# Design review: an antibody Fv against the uS3 KH domain

The target was the KH type-2 domain of small ribosomal subunit protein uS3 from Solibacter usitatus.

Target sequence: LKAALRERLKSAGVSSIEVDRPGNKLRVTIRTSRPGIIIGRKGAEIEKLKQDMAKKTKREVFIDIQEVH

Starting design: VH: EVQLVQSGAEVKKPGASVKVSCKASGYIKGINNLHWVRQAPGQGLEWIGGIFVFLNIIKYRQKFQGRVTMTADTSTSTVYMELSSLRSEDTAVYYCARRSSSFSSDTSLFLLAVWGQGTLVTVSS VL: DVQVTQSPSSLSASVGDRVTITCRSSQSLLDDDDVDSLSWYLHKPGKAPQLLIYEASNRASGVPDRFSGSGSGTDFTLTISSLQPEDFATYYCMQSLDFPVTFGQGTKVEIK

Co-folded model of the target and the binder:
Amino acid sequence: LKAALRERLKSAGVSSIEVDRPGNKLRVTIRTSRPGIIIGRKGAEIEKLKQDMAKKTKREVFIDIQEVH
Amino acid sequence: EVQLVQSGAEVKKPGASVKVSCKASGYIKGINNLHWVRQAPGQGLEWIGGIFVFLNIIKYRQKFQGRVTMTADTSTSTVYMELSSLRSEDTAVYYCARRSSSFSSDTSLFLLAVWGQGTLVTVSS
Amino acid sequence: DVQVTQSPSSLSASVGDRVTITCRSSQSLLDDDDVDSLSWYLHKPGKAPQLLIYEASNRASGVPDRFSGSGSGTDFTLTISSLQPEDFATYYCMQSLDFPVTFGQGTKVEIK
């Protein structure tokens, strides 16, 4: 999952991707120097990924995009 | 297909707050993302900020940081924008806008294809 | 912030004229997929803005063929091949490469 996300987001200056599973949830944290690219152009792919993961894992999924400098 | 309907015009005094609503309707339901853009008299379009619900992200233009709050009510498909500490310079028509497709991977979430009808906010003493 | 600047600020033209409006960005608007993050909007008094062109050159649904967009990187052009009476409006370019989203200052097109 991490490797696939990093490849799909490599152009957006991603410094780290973390996945954790607090309780019955799945949280994906993306740290990026280009949050606008991720939110704008890649946002629909991330929204679809969120839906696919929720369906597959039967967990509530959260995406957290953090700007780094 | 998707229609954005905004709340009615408001007249406010300096120092007050205003809360404008934007409700999405039509076949594609829910709020995935929404932008607010304003135009003051004699001025151009100015982006205020956006709320990106599925991503759990809200971004504001820096000049509005601390005065603007955007919230979403997904059960009613409504986004609210509240602007506080109003000044005469905040007199403007406020628009909400979004892209036409909720889940298309081929268009930007910043594309403003669908616009609300606009809400005139007048700030006068 | 990424700034975009339009030229001219206003123009007057006759029905049937070819009209050209330019938009210049302070930095390249190409993303890493070589897509230009620039769009064009039309705005008439008393109406909501209307999307005309996205990704520099793609016409939005329902936009007449007389509207076309061109350019890449930092320099972009909106062309109206044969101006119609309904085309008097203010035109804006908008960059959406990164936050904050920014508009050009507008170009007012007046029909003689």

Every structure and binding outcome here was computed rather than measured. Binder residues carry HC (heavy chain) or LC (light chain) and are numbered sequentially along each chain; unprefixed residues are the target's.

The starting design sat over the helical stretch from Pro35 to Lys50. HC Phe52, HC Leu55, HC Ile57, HC Phe110 and LC Phe99 surrounded Ile39, while HC Leu109 hydrogen-bonded to Gly40, backbone to backbone. Aspartates in CDR-L1 paired with Arg34, Arg41 and Lys42.

## The surface around Ile39

The first design was HC F110H + LC E55W. The phenylalanine had rested on Gly36, Ile39 and Gly40, and the glutamate had grazed Arg41. For this variant, we'd expect far weaker binding than the start's. No reliable pose emerged, and the start was kept. Polar histidine may have suited the nonpolar patch poorly, or tryptophan may have crowded Arg41.

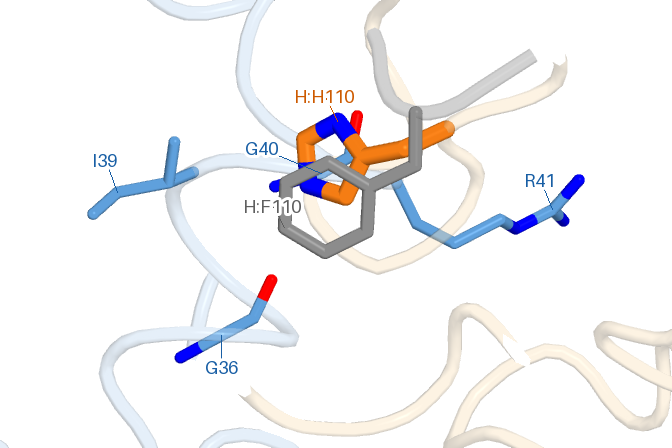
HC F110H laid onto the earlier pose beside Gly36, Ile39, Gly40 and Arg41, with the old side chain gray, the new orange and target residues blue. Throughout, dashed lines are the polar contacts of just the one model drawn; the text goes by what most predictions agree on, which may be fewer bonds.

In HC I57F + LC S37A, the isoleucine had touched Ile39 and Ile65, while the serine had no lasting contact. Benchmarked against the start, this design ranked far higher for predicted binding, and both replacements were carried forward. HC Phe57 additionally reached Pro35, while LC Ala37 found no steady partner. Nearby, HC Leu55 gained a backbone hydrogen bond to Ile65 and HC Asn56 bonded to Asp64, although HC Phe54 lost its bond to Lys50. The larger ring plausibly seated CDR-H2 against the target's strand, but it was not tested alone.

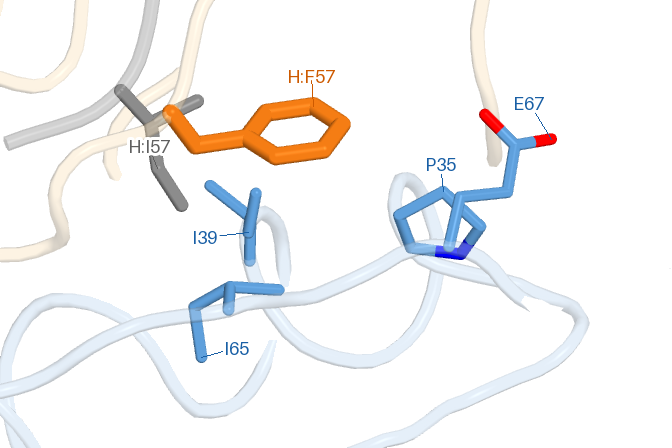
HC I57F with Pro35, Ile39, Ile65 and Glu67.

HC L55N + HC S108F replaced a leucine lying against Ile39, Ile46 and Glu47 and a serine bonded to the Gly40 backbone. The modelled outcome was a greatly destabilized complex. HC Asn55 kept the Ile65 backbone bond but left Ile46 and Glu47. HC Phe108 bonded to Gly40, while HC Leu109 lost its own bond there. Poorer hydrophobic packing and a shifted CDR-H3 were both plausible causes.

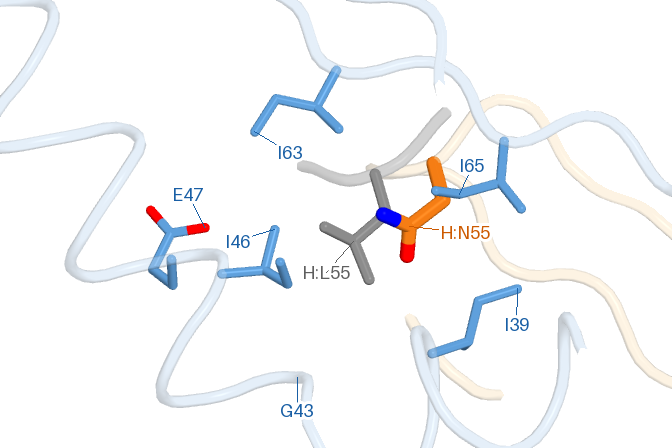
HC L55N with Ile39, Ile46, Glu47 and Ile65.

Next came HC K29Q + HC F54S + LC F99S. The lysine had brushed Gln51, HC Phe54 had met Glu47 and Lys50, and LC Phe99 had covered Pro35, Gly36 and Ile39. The predicted effect was a looser hold on the target. HC Gln29 made no stable contact, HC Ser54 hydrogen-bonded to Glu47, and LC Ser99 only skimmed Gly36. The new polar bond probably could not repay the lost aromatic cover.

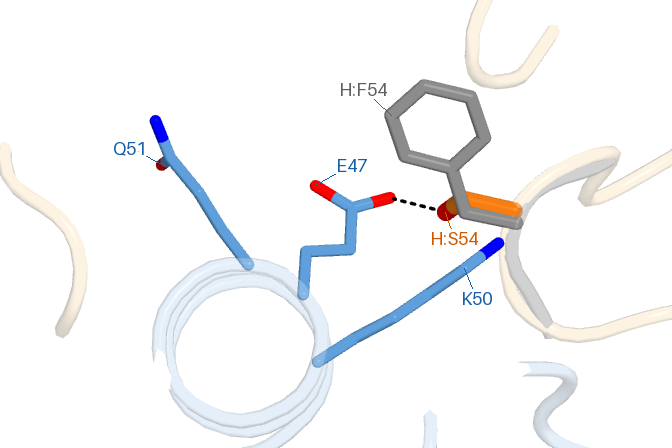
HC F54S with Glu47, Lys50 and Gln51.

## The basic edge: Arg34, Arg41 and Lys42

HC S105R + LC D31N + LC D32W altered residues that had touched Ala44 and Glu45, Arg41, and Ser11, respectively. Scored against the target, the variant showed a loss in predicted affinity. HC Arg105 reached Lys48, and LC Trp32 spread over Ser11, Ala12, Ile37, Arg41 and Lys42, but LC Asn31 scarcely met Arg41. Broader contact apparently did not offset removing negative charge and adding positive charge near basic residues.

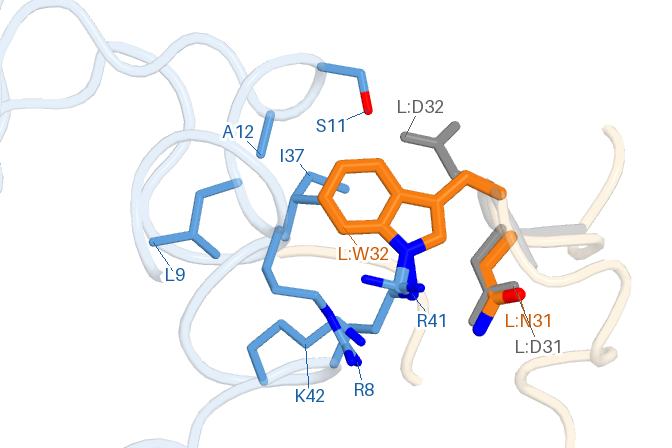
LC D32W + LC D31N with Ser11, Ala12, Ile37, Arg41 and Lys42.

In HC K59N + LC D32Y + LC D98L, the lysine had paired with Glu67 and LC Asp32 had touched Ser11. LC Asp98 had formed a salt bridge with Arg34 and a hydrogen bond to the Gly36 backbone. We'd expect binding far weaker than that of the best design so far. The binder adopted a different pose, with LC Tyr32 near Arg21 and Leu26, and LC Leu98 on Asn24. This suggested that the charged residues had helped specify the site.

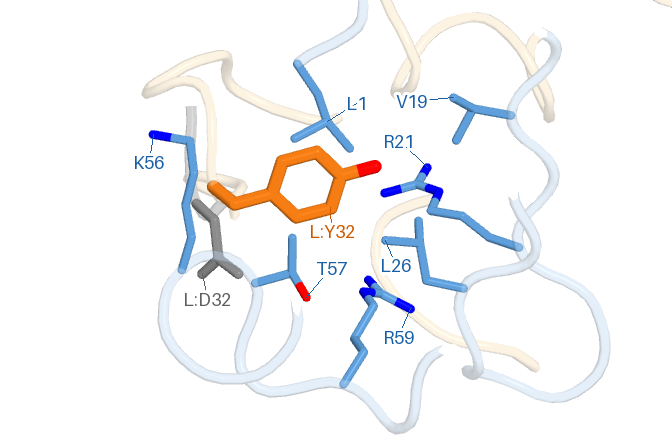
LC D32Y with Leu1, Arg21, Leu26 and Thr57, the old binder laid onto the new pose.

## The helical face and neighbouring strand

HC F54V + HC F110Y + LC L97Y followed. HC Phe54 had leaned on Glu47 and Lys50, HC Phe110 on Gly36, Ile39 and Gly40, and LC Leu97 on Ile37. Benchmarked against the best design so far, it ranked higher for computed binding, and all three replacements were carried forward. HC Val54 and LC Tyr97 kept the same partners, while HC Tyr110 hydrogen-bonded to the Gly36 backbone and still covered Ile39 and Gly40. Adding a hydroxyl while retaining the ring may have helped, though its contribution was not isolated.

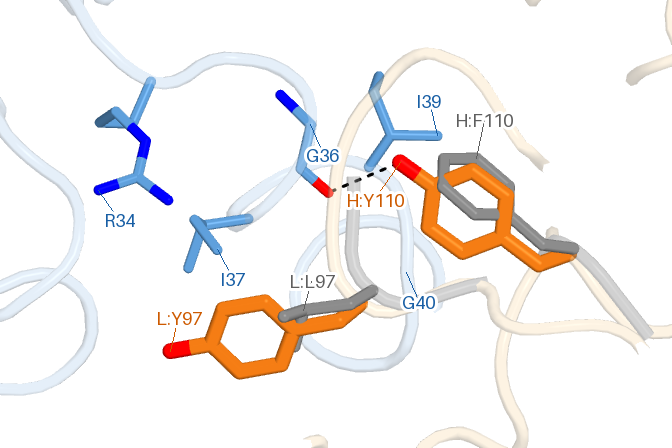
HC F110Y + LC L97Y with Arg34, Gly36, Ile37, Ile39 and Gly40.

In HC L55N + HC D106A + LC D98T, the leucine had contacted Gly43, Ile46, Glu47 and Ile65. HC Asp106 had made a backbone hydrogen bond with Arg41, and LC Asp98 had engaged Arg34, Gly36 and Ile37. The predicted outcome was severe destabilization of the complex. No dependable pose remained to explain it, though earlier designs replacing HC Leu55 or LC Asp98 had also suffered.

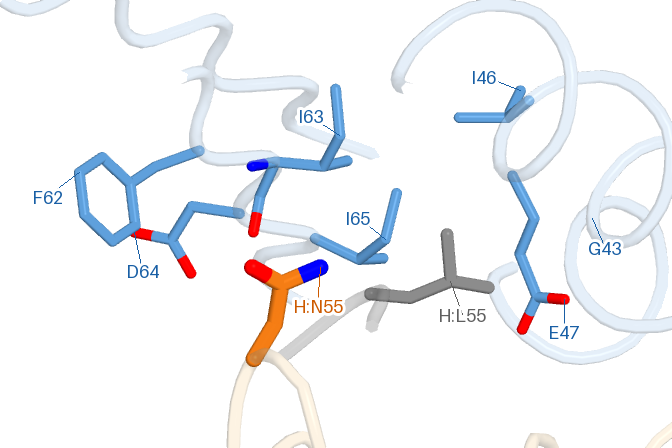
HC L55N laid onto the earlier pose, with Gly43, Ile46, Glu47 and Ile65.

HC F57I + HC S105G + HC L109V shortened three side chains. The phenylalanine had covered Pro35, Ile39 and Ile65, the serine had met Lys48, and the leucine had spanned Ile39, Gly43, Ala44 and Glu47. The modelled hold became much looser. The binder could not be placed reliably, perhaps because smaller, beta-branched residues left the surface around Ile39 underfilled.

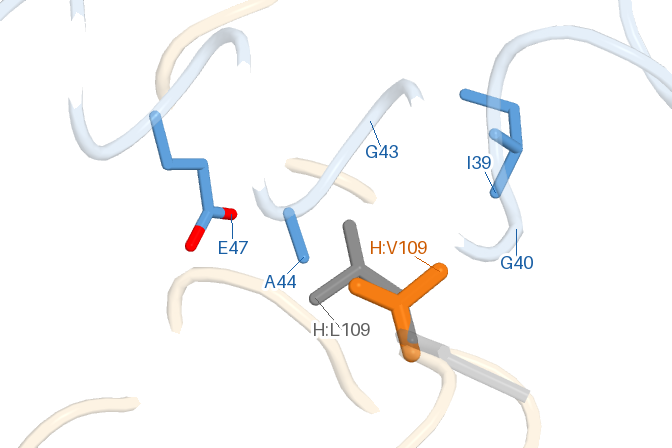
HC L109V laid onto the earlier pose, with Ile39, Gly40, Gly43, Ala44 and Glu47.

HC N56F + LC D32Y replaced an asparagine bonded to Asp64 and an aspartate engaging Ser11 and Lys42. Scored against the target, this design showed a large loss in computed affinity. Its pose was uncertain, but bulky rings probably substituted poorly for those short polar groups.

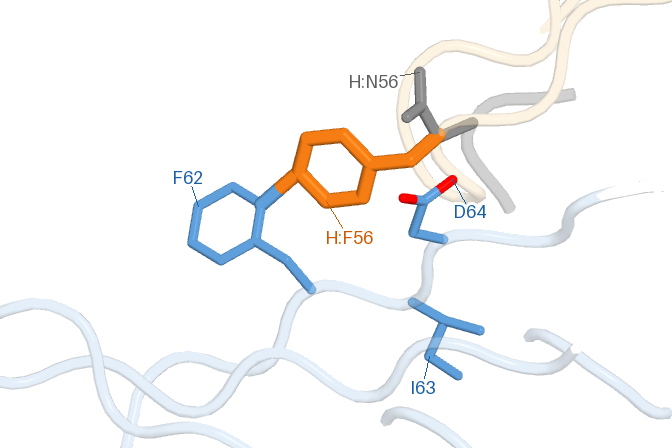
HC N56F with Phe62, Ile63 and Asp64.

In HC S105E + LC Y97I, the serine had rested against Lys48 and the tyrosine against Ile37. We'd expect binding roughly on par with the best design so far, which was retained. HC Glu105 formed no lasting contact, even with Lys48, and LC Ile97 merely brushed Gly36 and Ile37. The original contacts therefore seemed to contribute little.

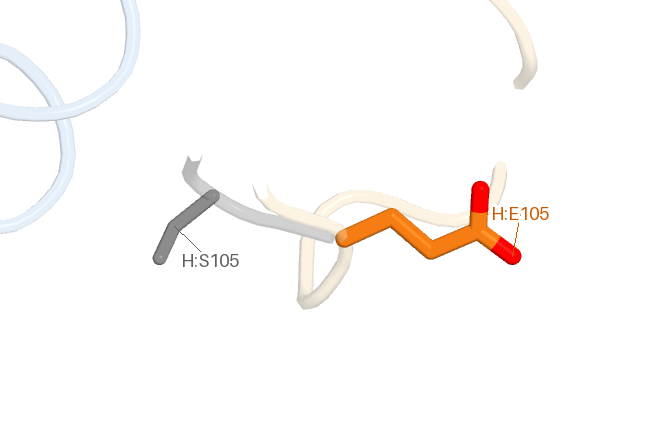
HC S105E, the old binder laid onto the new pose, with no target residue close enough to draw.

HC F57I + HC L109V + LC F99V changed residues that had all touched Ile39, with both rings also covering Pro35. Against the best design so far, it ranked far lower for predicted binding. No trustworthy pose resulted. HC F57I + HC L109V had now fared badly with different companions, which implicated the pair without separating its members.

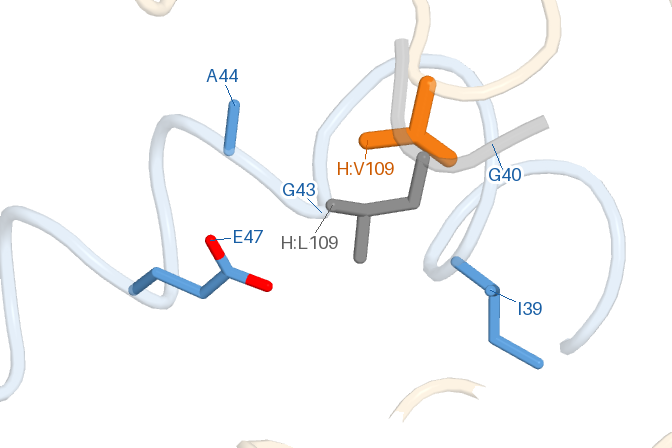
HC L109V with Ile39, Gly40, Gly43, Ala44 and Glu47.

## Contacts at Gly40, Arg41 and Asp64

In HC N56G + HC D106G + LC V35L, the asparagine had bonded to Asp64, while the aspartate and valine had contacted Arg41. The computed outcome was a much less stable complex. No pose was convincing; the glycines may have made both heavy-chain loops too flexible, or leucine may have fitted poorly beside Arg41.

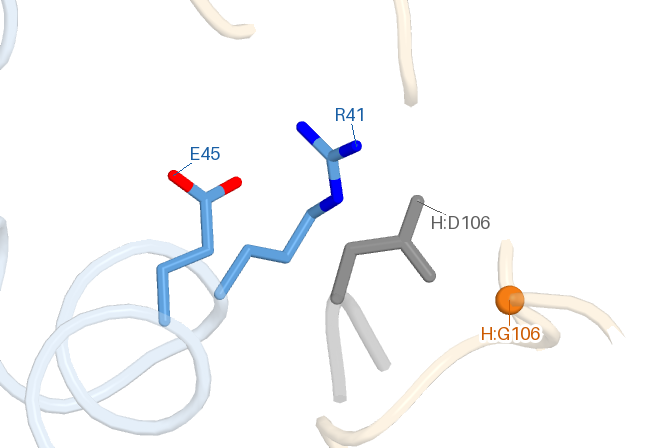
HC D106G laid onto the earlier pose, with Arg41 and Glu45.

HC S108P + LC V35L replaced a serine lying against Gly40 and Arg41 and a valine against Arg41. The binder's predicted hold was far looser. HC Pro108 hardly reached Gly40, and LC Leu35 had no steady contact. HC Leu109 lost its Gly40 bond, and LC Asp32 its Lys42 salt bridge. Proline's constrained backbone may have distorted CDR-H3, although LC V35L also remained suspect.

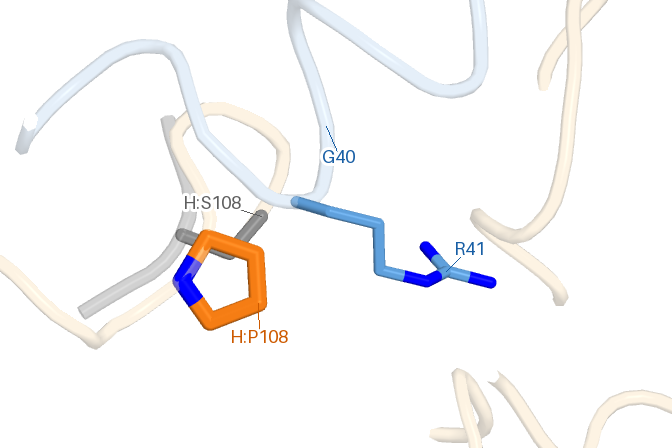
HC S108P with Gly40 and Arg41.

In HC N56T + LC D31L, the asparagine had hydrogen-bonded to Asp64 and the aspartate had paired with Arg41. Scored against the target, the variant showed a steep loss in predicted affinity. HC Thr56 touched Asp64 but bonded to the Ile63 backbone instead, and LC Leu31 met Arg41 with no charge to offer. HC Ser108 left Gly40 and Arg41, and HC Leu109 again lost its Gly40 bond, suggesting that the disturbance spread into CDR-H3.

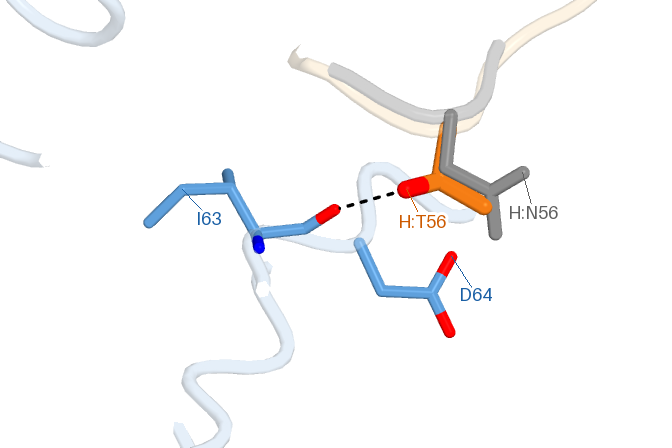
HC N56T with Ile63 and Asp64.

## The whole interface

The best design overall carried HC F54V + HC I57F + HC F110Y + LC S37A + LC L97Y. Its predicted binding was far stronger than the start's, and its interface was modelled with confidence.

Final design: VH: EVQLVQSGAEVKKPGASVKVSCKASGYIKGINNLHWVRQAPGQGLEWIGGIFVVLNFIKYRQKFQGRVTMTADTSTSTVYMELSSLRSEDTAVYYCARRSSSFSSDTSLYLLAVWGQGTLVTVSS VL: DVQVTQSPSSLSASVGDRVTITCRSSQSLLDDDDVDALSWYLHKPGKAPQLLIYEASNRASGVPDRFSGSGSGTDFTLTISSLQPEDFATYYCMQSYDFPVTFGQGTKVEIK

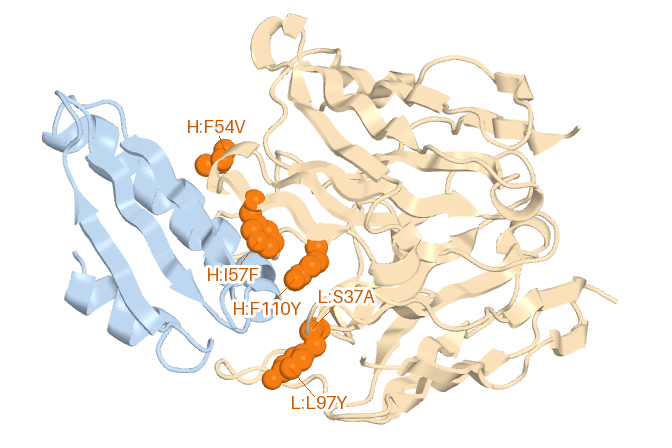
The final complex, with the target pale blue, the binder pale orange and side chains differing from the start as orange spheres.

The predictions favored substantial hydrophobic cover from Pro35 to Ile46: aromatic rings at HC 57, HC 110 and LC 99, and leucines at HC 55 and HC 109. Tyrosine at HC 110 also offered a bond to Gly36. The preferred designs kept backbone bonds from HC Leu109 to Gly40 and HC Leu55 to Ile65, with HC Asn56 facing Asp64.

Around that core, they favored complementary charge: aspartates at LC 31, LC 32 and LC 98 for Arg41, Lys42 and Arg34, and lysine at HC 59 for Glu67. HC 105 and LC 97 appeared tolerant, and HC 54 accepted valine. Because replacements always came in groups, these preferences remained inferences. On that evidence, the predictions argued against shrinking the hydrophobic core, trading light-chain acids for bulky neutral residues, or putting glycine or proline into the contacting heavy-chain loops.